What a Nanobody Needs to Hold KhpA: Questions and Answers

The target is KhpA, a bacterial RNA-binding protein, and the sequence used here may be one domain of it. KhpA is a small protein of the KH-domain family, a common RNA-binding fold. The binder is a nanobody, a single antibody domain that meets its target mainly through three variable loops, CDR1, CDR2 and CDR3. Residues in both chains are numbered sequentially along the sequences shown.

Target sequence: MEQLITTIAKAIVDHPDEVKVNREEKKGEIVYTLSVHQDDIGKVIGKQGRIAKAIRTVVYAAASGKSMRVTLKIND

Starting binder sequence: EVQLVESGGGLVQPGGSLRLSCAASGRTFIIALMGWFRQAPGQEREFVALINTRSGTADYSDSAKGRFTISRDNAKNTVYLQMNSLKPEDTGVYFCAAIGKGAAAGVYWGQGTQVTVSS

Structure prediction before any mutation:
């Protein structure tokens, strides 16, 4: 999962070496936090949040069939 | 706007192979990623493979690793999914997806192509 989120983010940003994904496990939930270079935050969110929604759409489809809920946060 | 058209689906026996194609048209310069998802009857759509269209870096689901290969022909704006060692569990509708950036940001989906693995 971390690698998938990293692959998506690196395709969008100008500073791929600054892409980081943190995994945090809570009761019944896994939270992934995507961090990017400050100059790339707008690119990962996109106009009206459309890029963030696209990223979540792909990530949640990849988590389909897992027993735990997966949440993606974008750390700005 | 981006349009995606899948092809290459069909009926195949277990252990067989298929190659899916997804041709992108329209404002294809906005595409950052392309990939494949699949949906079996009564199931949620699940991830199969994704490729960065610029770098060629690919990522695969656990069920696809070692059996499926995603590739891209940038001159044709087409991605392929080579599926080997097919199993009945691979049966479903395979959707091409693209993630666009910039003014046309979002997720774009094709119509789907049916893959059936049955003896």
């Amino acid at each position: 999962m971390e690698q998938l989120i990293t692959t998506i983010a690196k395709a969008i940003v100008d500073h791929p070496d600054e892409v980081k994904v943190n995994r945090e496990e809570k009761k019944g939930e896994i939270v992934y936090t995507l961090s990017v270079h400050q100059d790339d935050i707008g690119k990962v969110i996109g106009k009206q949040g459309r890029i963030a929604k696209a990223i979540r759409t792909v990530v949640y489809a990849a988590a389909s069939g897992k027993s735990m809920r997966v949440t993606l946060k974008i750390n700005d | 706007e981006v349009q995606l058209v899948e092809s290459g689906g069909g009926l195949v026996q277990p252990g067989g192979s298929l190659r899916l194609s997804c041709a992108a048209s329209g404002r294809t310069f906005i595409i950052a990623l392309m990939g494949w998802f699949r949906q079996a009857p009564g199931q949620e759509r699940e991830f199969v493979a994704l490729i960065n269209t610029r770098s060629g870096t690919a990522d695969y689901s656990d069920s696809a690793k070692g059996r499926f290969t995603i590739s891209r022909d940038n001159a044709k704006n087409t991605v392929y999914l080579q599926m080997n060692s097919l199993k009945p569990e691979d049966t479903g509708v395979y959707f091409c997806a693209a993630i666009g950036k910039g003014a046309a940001a979002g997720v774009y989906w094709g119509q789907g192509t049916q893959v059936t693995v049955s003896s």

The site lies mostly on helices of KhpA. One stretch offers Leu4, Thr7, Ile8 and Ala11, and another offers Ile51, Ala54, Thr57, Val58, Ala61 and Ala62. Much of this surface is greasy and built from small side chains, with polar groups such as Gln3 and Ser64 toward its edges. The starting binder covers it with Ala32 and Leu33 from CDR1, Leu50, Asn52 and Asp59 from CDR2, Ile99, Ala105 and Val107 from CDR3, and the framework residues Phe37, Glu44 and Phe47.

Every structure and every binding effect described here is a computer prediction, not a laboratory measurement. Each mutant is compared with the parent sequence, meaning the best design so far, which at first is the starting binder.

Q: Asp59, in the binder's CDR2, hydrogen-bonds to the target's Gln3 and rests against Leu4. Does the D59N mutant lose or gain affinity relative to the parent sequence?

A: Neither gain nor loss is predicted, so the parent sequence stays as it is. Asn59 hydrogen-bonds to the backbone of the target's Gln3 and still lies against Gln3 and Leu4. Asparagine is close to aspartate in size and also forms hydrogen bonds, which probably explains why losing the charge matters little.

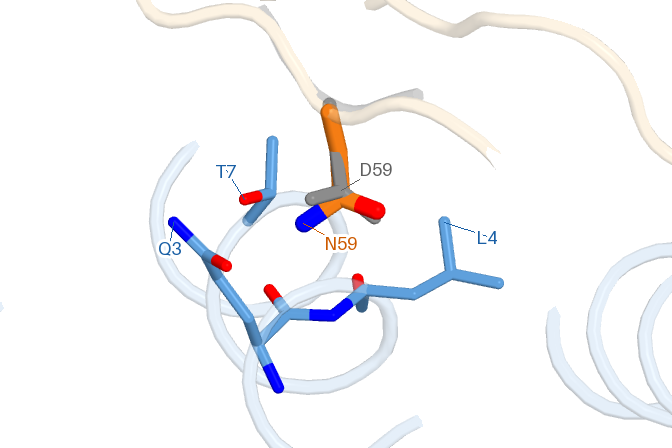
D59N in close-up, with the old side chain in gray, the new one in orange and the target's Gln3, Leu4 and Thr7 in blue. Throughout, dashed lines are the polar contacts of just the one model drawn; the discussion ignores those that don't recur across predictions.

Q: Leu33, in CDR1, sits against the target's Thr7, Ile8 and Ala11, while Gly100, in CDR3, only brushes Ile51. What is the impact of L33Q and G100H together on binding strength?

A: Binding strength is predicted to decrease by a large margin, and neither replacement is kept. The model cannot place this mutant reliably, so there are no new contacts to read. A polar glutamine probably suits the greasy spot under residue 33 poorly, but the pairing leaves the share of each replacement open.

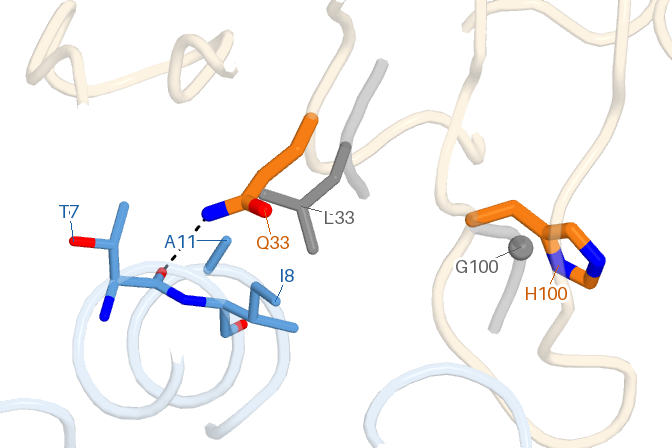
L33Q and G100H in close-up, with the target's Thr7, Ile8 and Ala11.

Q: Leu50, in CDR2, lies against the target's Leu4 and Ile8, and Val107, in CDR3, lies against Ala54 and Thr57. Is the effect of L50W with V107N on affinity positive, negative or null?

A: Negative, and strongly so, according to the prediction; the parent sequence is unchanged. Once more the modelled complex is too uncertain to show where the new side chains go. Tryptophan is much bulkier than leucine, and asparagine is polar where valine is greasy, so either could plausibly do harm. The mutant does not separate them.

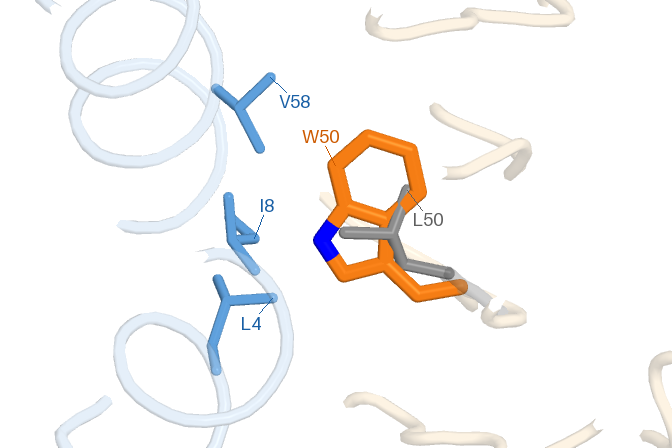
L50W in close-up, with the target's Leu4, Ile8 and Val58.

Q: Ala105, in CDR3, is a small side chain resting on the target's Ile51. Would one expect A105L to help the binder engage the target?

A: No, the prediction is that it hinders engagement, and the replacement is dropped. The loss is plain, though not among the largest. No trustworthy position emerges for Leu105, so its contacts remain unknown. Leucine is as greasy as this surface but considerably larger than alanine, which suggests that room is short here.

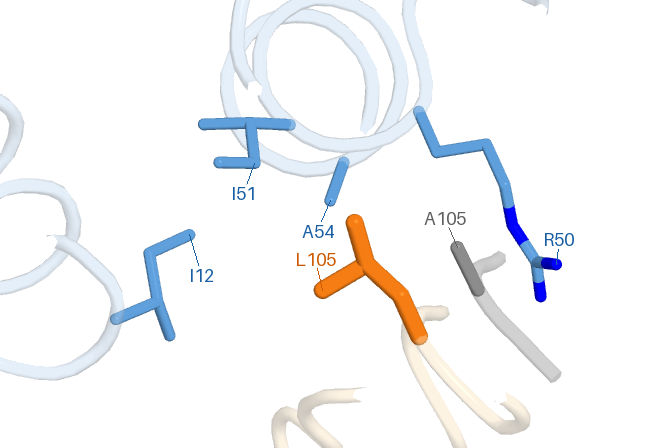
A105L in close-up, with the target's Ile12, Arg50, Ile51 and Ala54.

Q: Leu33 comes up again, still resting on the target's Thr7, Ile8 and Ala11. Gly106, in CDR3, lightly meets Arg50, Ile51 and Ala54. What is the binding verdict on L33Y with G106V?

A: Unfavorable: much weaker binding is predicted, and the parent sequence stands. The contacts of the new residues cannot be read with any confidence. Tyrosine is larger than leucine and carries a polar hydroxyl group, so it may fit this greasy patch badly. The valine at 106 could share the blame.

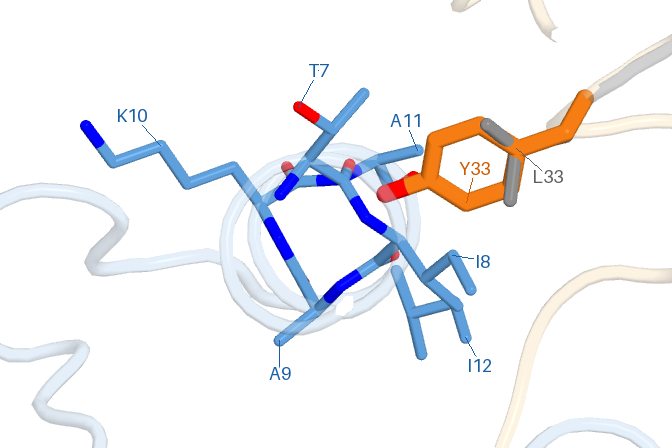
L33Y laid onto the earlier design's pose, with the target's Thr7, Ile8, Ala9, Lys10, Ala11 and Ile12.

Q: Lys101, in CDR3, makes only light contact with the target's Ala11 and Ile51. Does K101T lose or gain affinity relative to the parent sequence?

A: Neither, as far as the prediction can tell, and the parent sequence keeps its lysine. Thr101 rests against the target's Ile51. Elsewhere, the binder's Arg54 gains a hydrogen bond to the backbone of Ala11, while Asp59 moves off Leu4 and onto Gln3 and Thr7. The lysine's charge seems to contribute little, since an uncharged, shorter side chain does equally well.

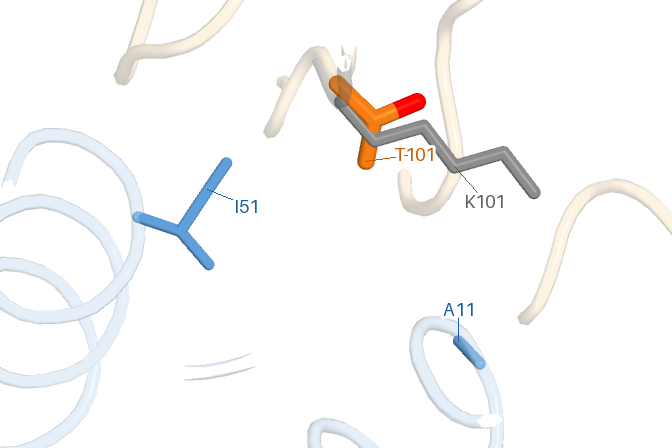
K101T in close-up, with the target's Ala11 and Ile51.

Q: Leu50 still lies against the target's Leu4 and Ile8, and Lys101 still touches Ala11 and Ile51 lightly. What is the impact of L50V with K101M on binding strength?

A: Binding strength is predicted to increase. Both replacements are carried forward, and this mutant becomes the parent sequence. Val50 keeps Leu4 but gives up Ile8, while Met101 settles against the target's Ile12 and Ile51. The binder's Phe37 also reaches Ala62, and Arg54 hydrogen-bonds to the backbone of Lys10 and Ala11. A greasy methionine probably suits the two isoleucines better than a charged lysine, but the gain belongs to the pair.

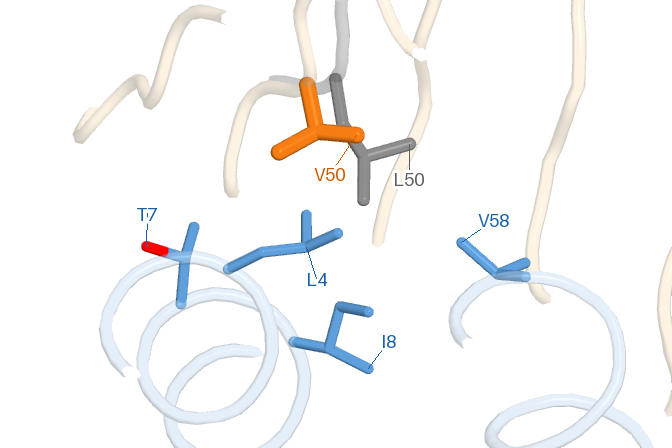
L50V in close-up, with the target's Leu4, Thr7, Ile8 and Val58.

Q: Val107, in CDR3, rests against the target's Ala54 and Thr57. Is the effect of V107M on affinity positive, negative or null?

A: Positive, by prediction, and V107M joins the parent sequence. Met107 keeps both contacts and adds Val58. Some neighbors let go in exchange: Phe37 leaves Ala62, Val50 no longer lies firmly on Leu4, and Ile99 leaves Val58. Methionine is longer than valine and just as greasy in character, so its extra reach across this surface may outweigh those losses.

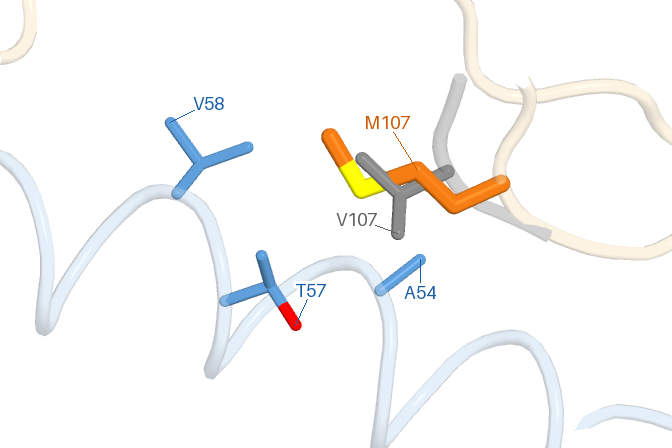
V107M in close-up, with the target's Ala54, Thr57 and Val58.

Q: Ala104, in CDR3, has no steady contact with the target. Would one expect A104F to help the binder engage it?

A: No, engagement appears unaffected in the prediction, and the alanine stays. Phe104 finds no steady contact either. A large aromatic side chain can add little directly if it does not reach the target, which fits the flat result.

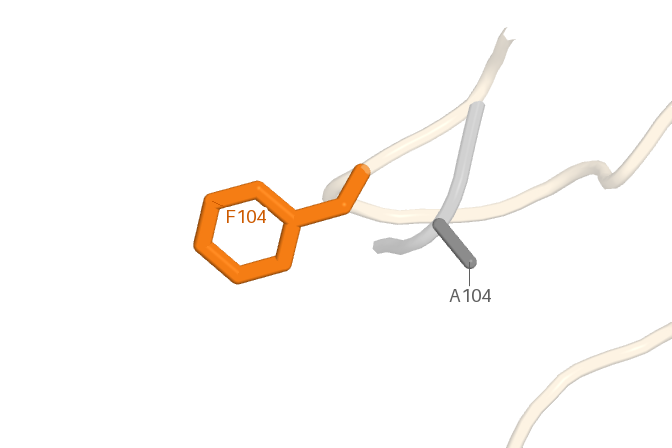
A104F in close-up, where no target residue is close enough to be drawn.

Q: Arg54, in CDR2, now hydrogen-bonds to the backbone of the target's Lys10, Ala11 and Val13, and nearby Ala58 brushes Gln3. What is the binding verdict on R54G with A58S?

A: Indifferent: no real change is predicted, so the parent sequence is kept. Gly54 has no steady contact with the target, and Ser58 touches Gln3 as lightly as the alanine does. Glycine has no side chain with which to replace the arginine's hydrogen bonds, so those bonds seem to count for less than their number suggests, unless A58S quietly makes up the difference.

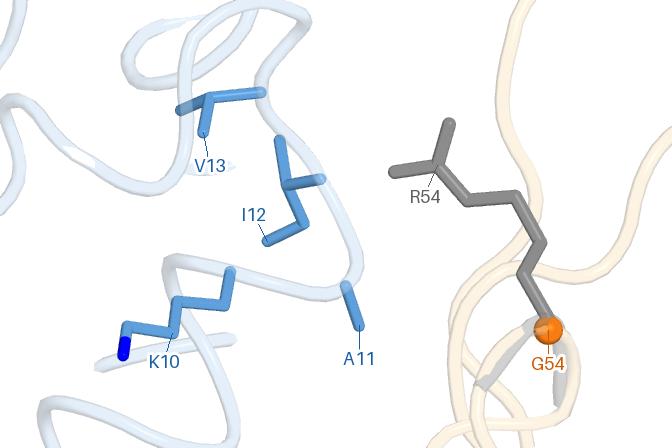
R54G in close-up, with the target's Lys10, Ala11, Ile12 and Val13.

Q: Val50, in CDR2, now has only light contact with the target's Leu4, Thr7 and Val58. Does V50Q lose or gain affinity relative to the parent sequence?

A: It is predicted to lose affinity, and the valine stays. Gln50 does make contacts of its own, a hydrogen bond to the backbone of Leu4 and a rest against Ile8. Meanwhile Asp59 trades its hydrogen bond to the Leu4 backbone for one to Thr7, and the binder's Thr57 comes to lie on Thr7. Burying a polar side chain among greasy neighbors likely costs more than the new bond returns.

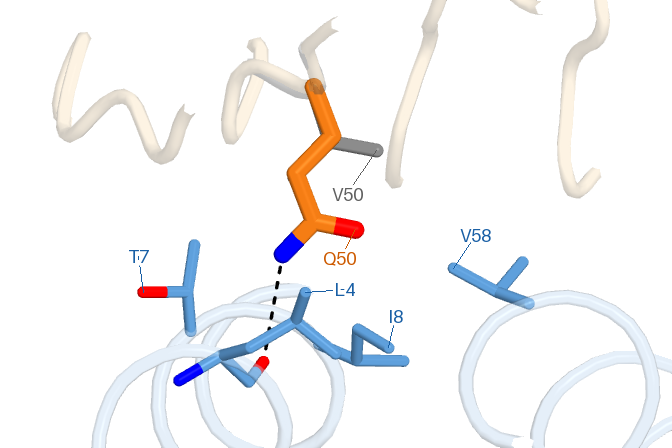
V50Q in close-up, with the target's Leu4, Thr7, Ile8 and Val58.

Q: Arg54 still hydrogen-bonds to the backbone of the target's Lys10, Ala11 and Val13. Asp59 rests on Gln3 and Leu4 and hydrogen-bonds to the Leu4 backbone. What is the impact of R54P with D59E on binding strength?

A: Binding strength is predicted to decrease, and both replacements are left out. Pro54 has no steady contact. Glu59 lies against Gln3, Leu4 and Thr7 and hydrogen-bonds to Thr7, while Leu33 comes away from Ala11. Because R54G, paired with A58S, appears harmless, losing the arginine alone may not explain the drop. The longer acid at 59 or the stiffness of proline could be responsible, and this mutant cannot say which.

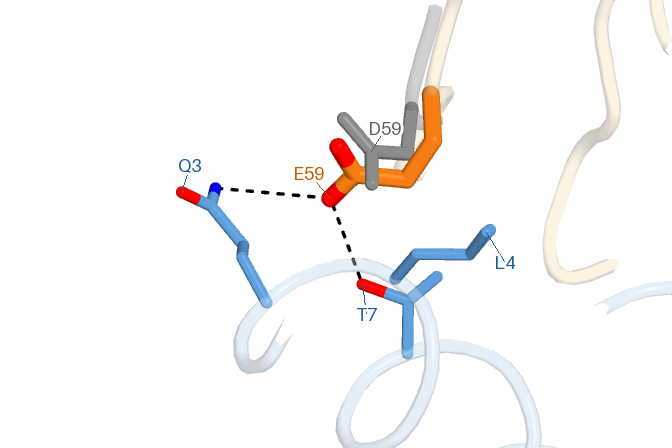
D59E in close-up, with the target's Gln3, Leu4 and Thr7.

Q: Thr57, in CDR2, brushes the target's Thr7, and Gly100, in CDR3, brushes Ile51. Is the effect of T57L with G100Y on affinity positive, negative or null?

A: Null, in the prediction, and the parent sequence does not change. Leu57 and Tyr100 each touch the same target residue as before, and just as lightly. Neither added bulk nor a different character appears to win new contact at these two places, which is consistent with no net effect.

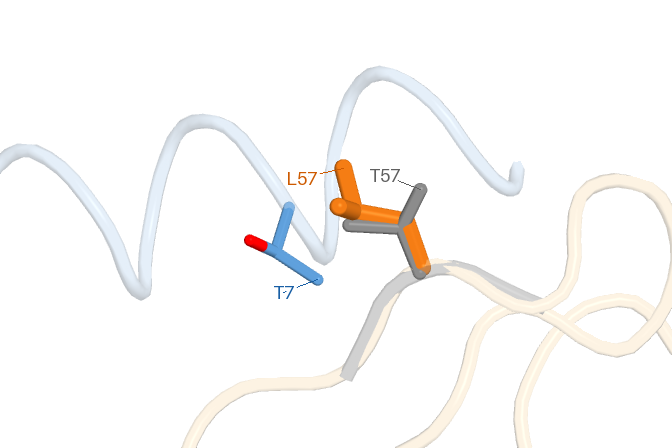
T57L in close-up, with the target's Thr7.

Q: Ile99, in CDR3, lies against the target's Ala54, with Gly100 beside it grazing Ile51. Would one expect I99A with G100R to help the binder engage the target?

A: No, it is predicted to hinder engagement severely, and neither replacement is adopted. The complex is not modelled well enough to give contacts for Ala99 or Arg100. Alanine is much smaller than isoleucine and so offers less greasy surface, a likely source of trouble, but the arginine arrives with it and may contribute.

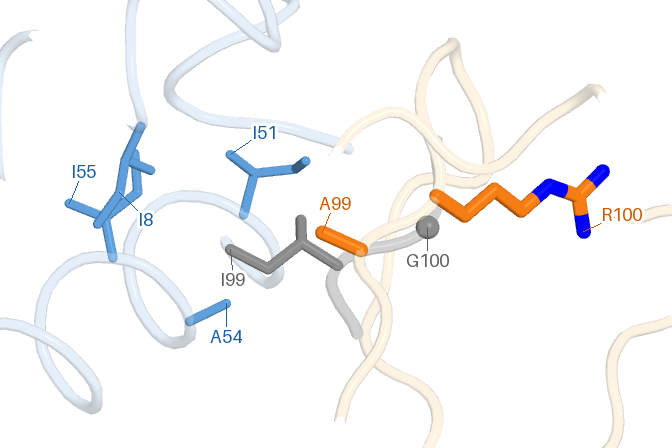
I99A and G100R in close-up, with the target's Ile8, Ile51, Ala54 and Ile55.

Q: Asn52, in CDR2, rests on the target's Ala11, and Gly100 has its usual slight touch on Ile51. What is the binding verdict on N52T with G100R?

A: Indifferent: the prediction shows no real change, and the parent sequence remains. Thr52 still rests on Ala11, and Arg100 still only grazes Ile51. Phe47 gains a backbone-to-backbone hydrogen bond with the target's Ala61, Thr57 settles on Thr7, and Leu33 leaves Ala11. Since G100R is tolerated here, I99A looks the likelier culprit in the previous mutant, although N52T could be masking a cost.

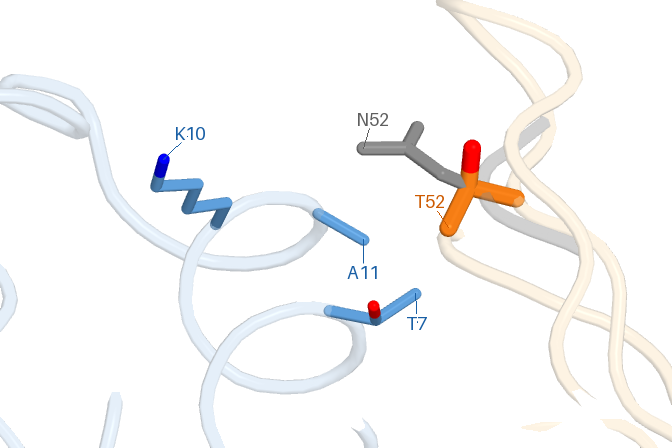
N52T in close-up, with the target's Thr7, Lys10 and Ala11.

Q: Thr53, in CDR2, has no steady contact with the target. Does T53I lose or gain affinity relative to the parent sequence?

A: It is predicted to gain affinity, so T53I is carried forward into the parent sequence. Yet Ile53 has no steady contact with the target either. The contacts do not explain this improvement, and it is best left as an open question.

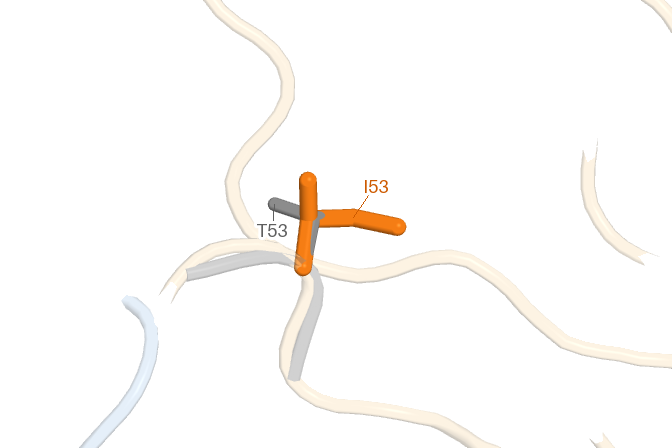
T53I in close-up, where no target residue is close enough to be drawn.

Q: Ala105, in CDR3, still rests on the target's Ile51. What is the impact of A105S on binding strength?

A: Binding strength is predicted to be unaffected, and the alanine is retained. Ser105 keeps the contact with Ile51. Serine is only slightly larger than alanine, so this result, set beside the loss with leucine, suggests that small size matters more here than strict greasiness.

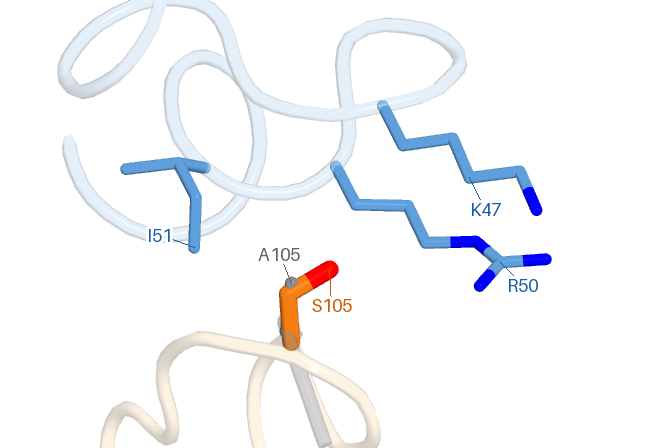
A105S in close-up, with the target's Lys47, Arg50 and Ile51.

Q: Gly100 grazes the target's Ile51, and Gly106, also in CDR3, lightly meets Arg50 and Ile51. Is the effect of G100V with G106D on affinity positive, negative or null?

A: Positive, by prediction, and both replacements enter the parent sequence. Val100 still does no more than graze Ile51, but Asp106 now lies against Arg50, and Ile99 reaches Ile12. The negative aspartate beside the positive arginine offers a plausible reason, though the two replacements are not tested apart.

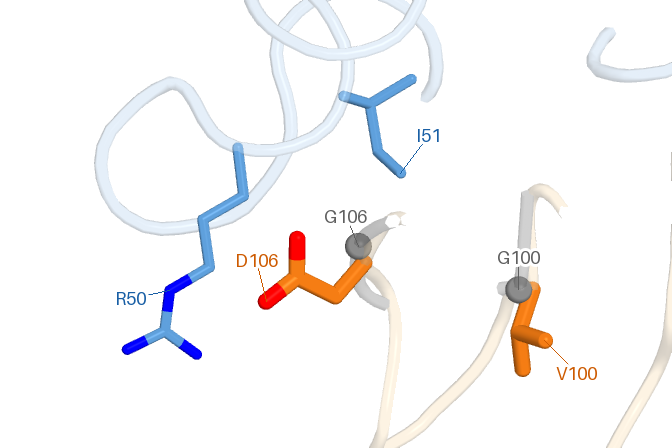
G106D and G100V in close-up, with the target's Arg50 and Ile51.

The best design overall is this latest parent sequence, which carries L50V, T53I, G100V, K101M, G106D and V107M. It is predicted to bind far better than the starting binder, and its modelled interface is confident.

Final binder sequence: EVQLVESGGGLVQPGGSLRLSCAASGRTFIIALMGWFRQAPGQEREFVAVINIRSGTADYSDSAKGRFTISRDNAKNTVYLQMNSLKPEDTGVYFCAAIVMGAAADMYWGQGTQVTVSS

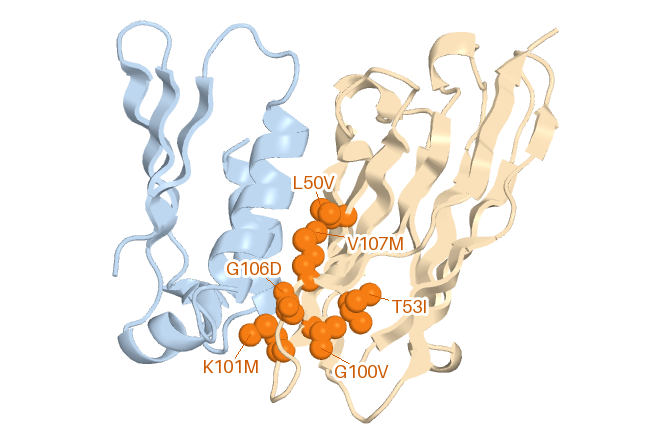
The whole final complex, with KhpA in pale blue, the binder in pale orange, and the side chains that differ from the start as orange spheres.

What, then, does this target want from a binder? The predictions favor a greasy, closely fitted core. At position 33 they favor leucine: glutamine and tyrosine both go with large losses, though each has a partner replacement. At position 50 a modest greasy side chain looks best. Glutamine alone weakens binding, tryptophan appears in a failing pair, and valine in a successful one. Position 99 probably needs the bulk of isoleucine, and position 107 gains from methionine's length.

Position 105 calls for something small: serine is tolerated, leucine is not. At position 101, threonine merely matches lysine, while methionine comes with a gain shared with L50V and, in the final model, lies against the target's Ile12, Lys43 and Ile51. Position 106 may welcome a negative charge facing the target's Arg50, and position 100 accepts several side chains without clear benefit from any one of them.

At the polar edge, position 59 does well with a short side chain that can hydrogen-bond, either aspartate or asparagine, while glutamate remains under suspicion. Arg54 appears dispensable, though proline there is a risk. Phe37 and Phe47 lie against the target's greasy helices throughout, but no mutant tests them, so keeping them is simply prudent. Above all, the predictions advise against placing polar or oversized side chains in the greasy core, and against expecting much from bulk that never reaches the target. The gain from T53I is a reminder that contacts do not explain everything.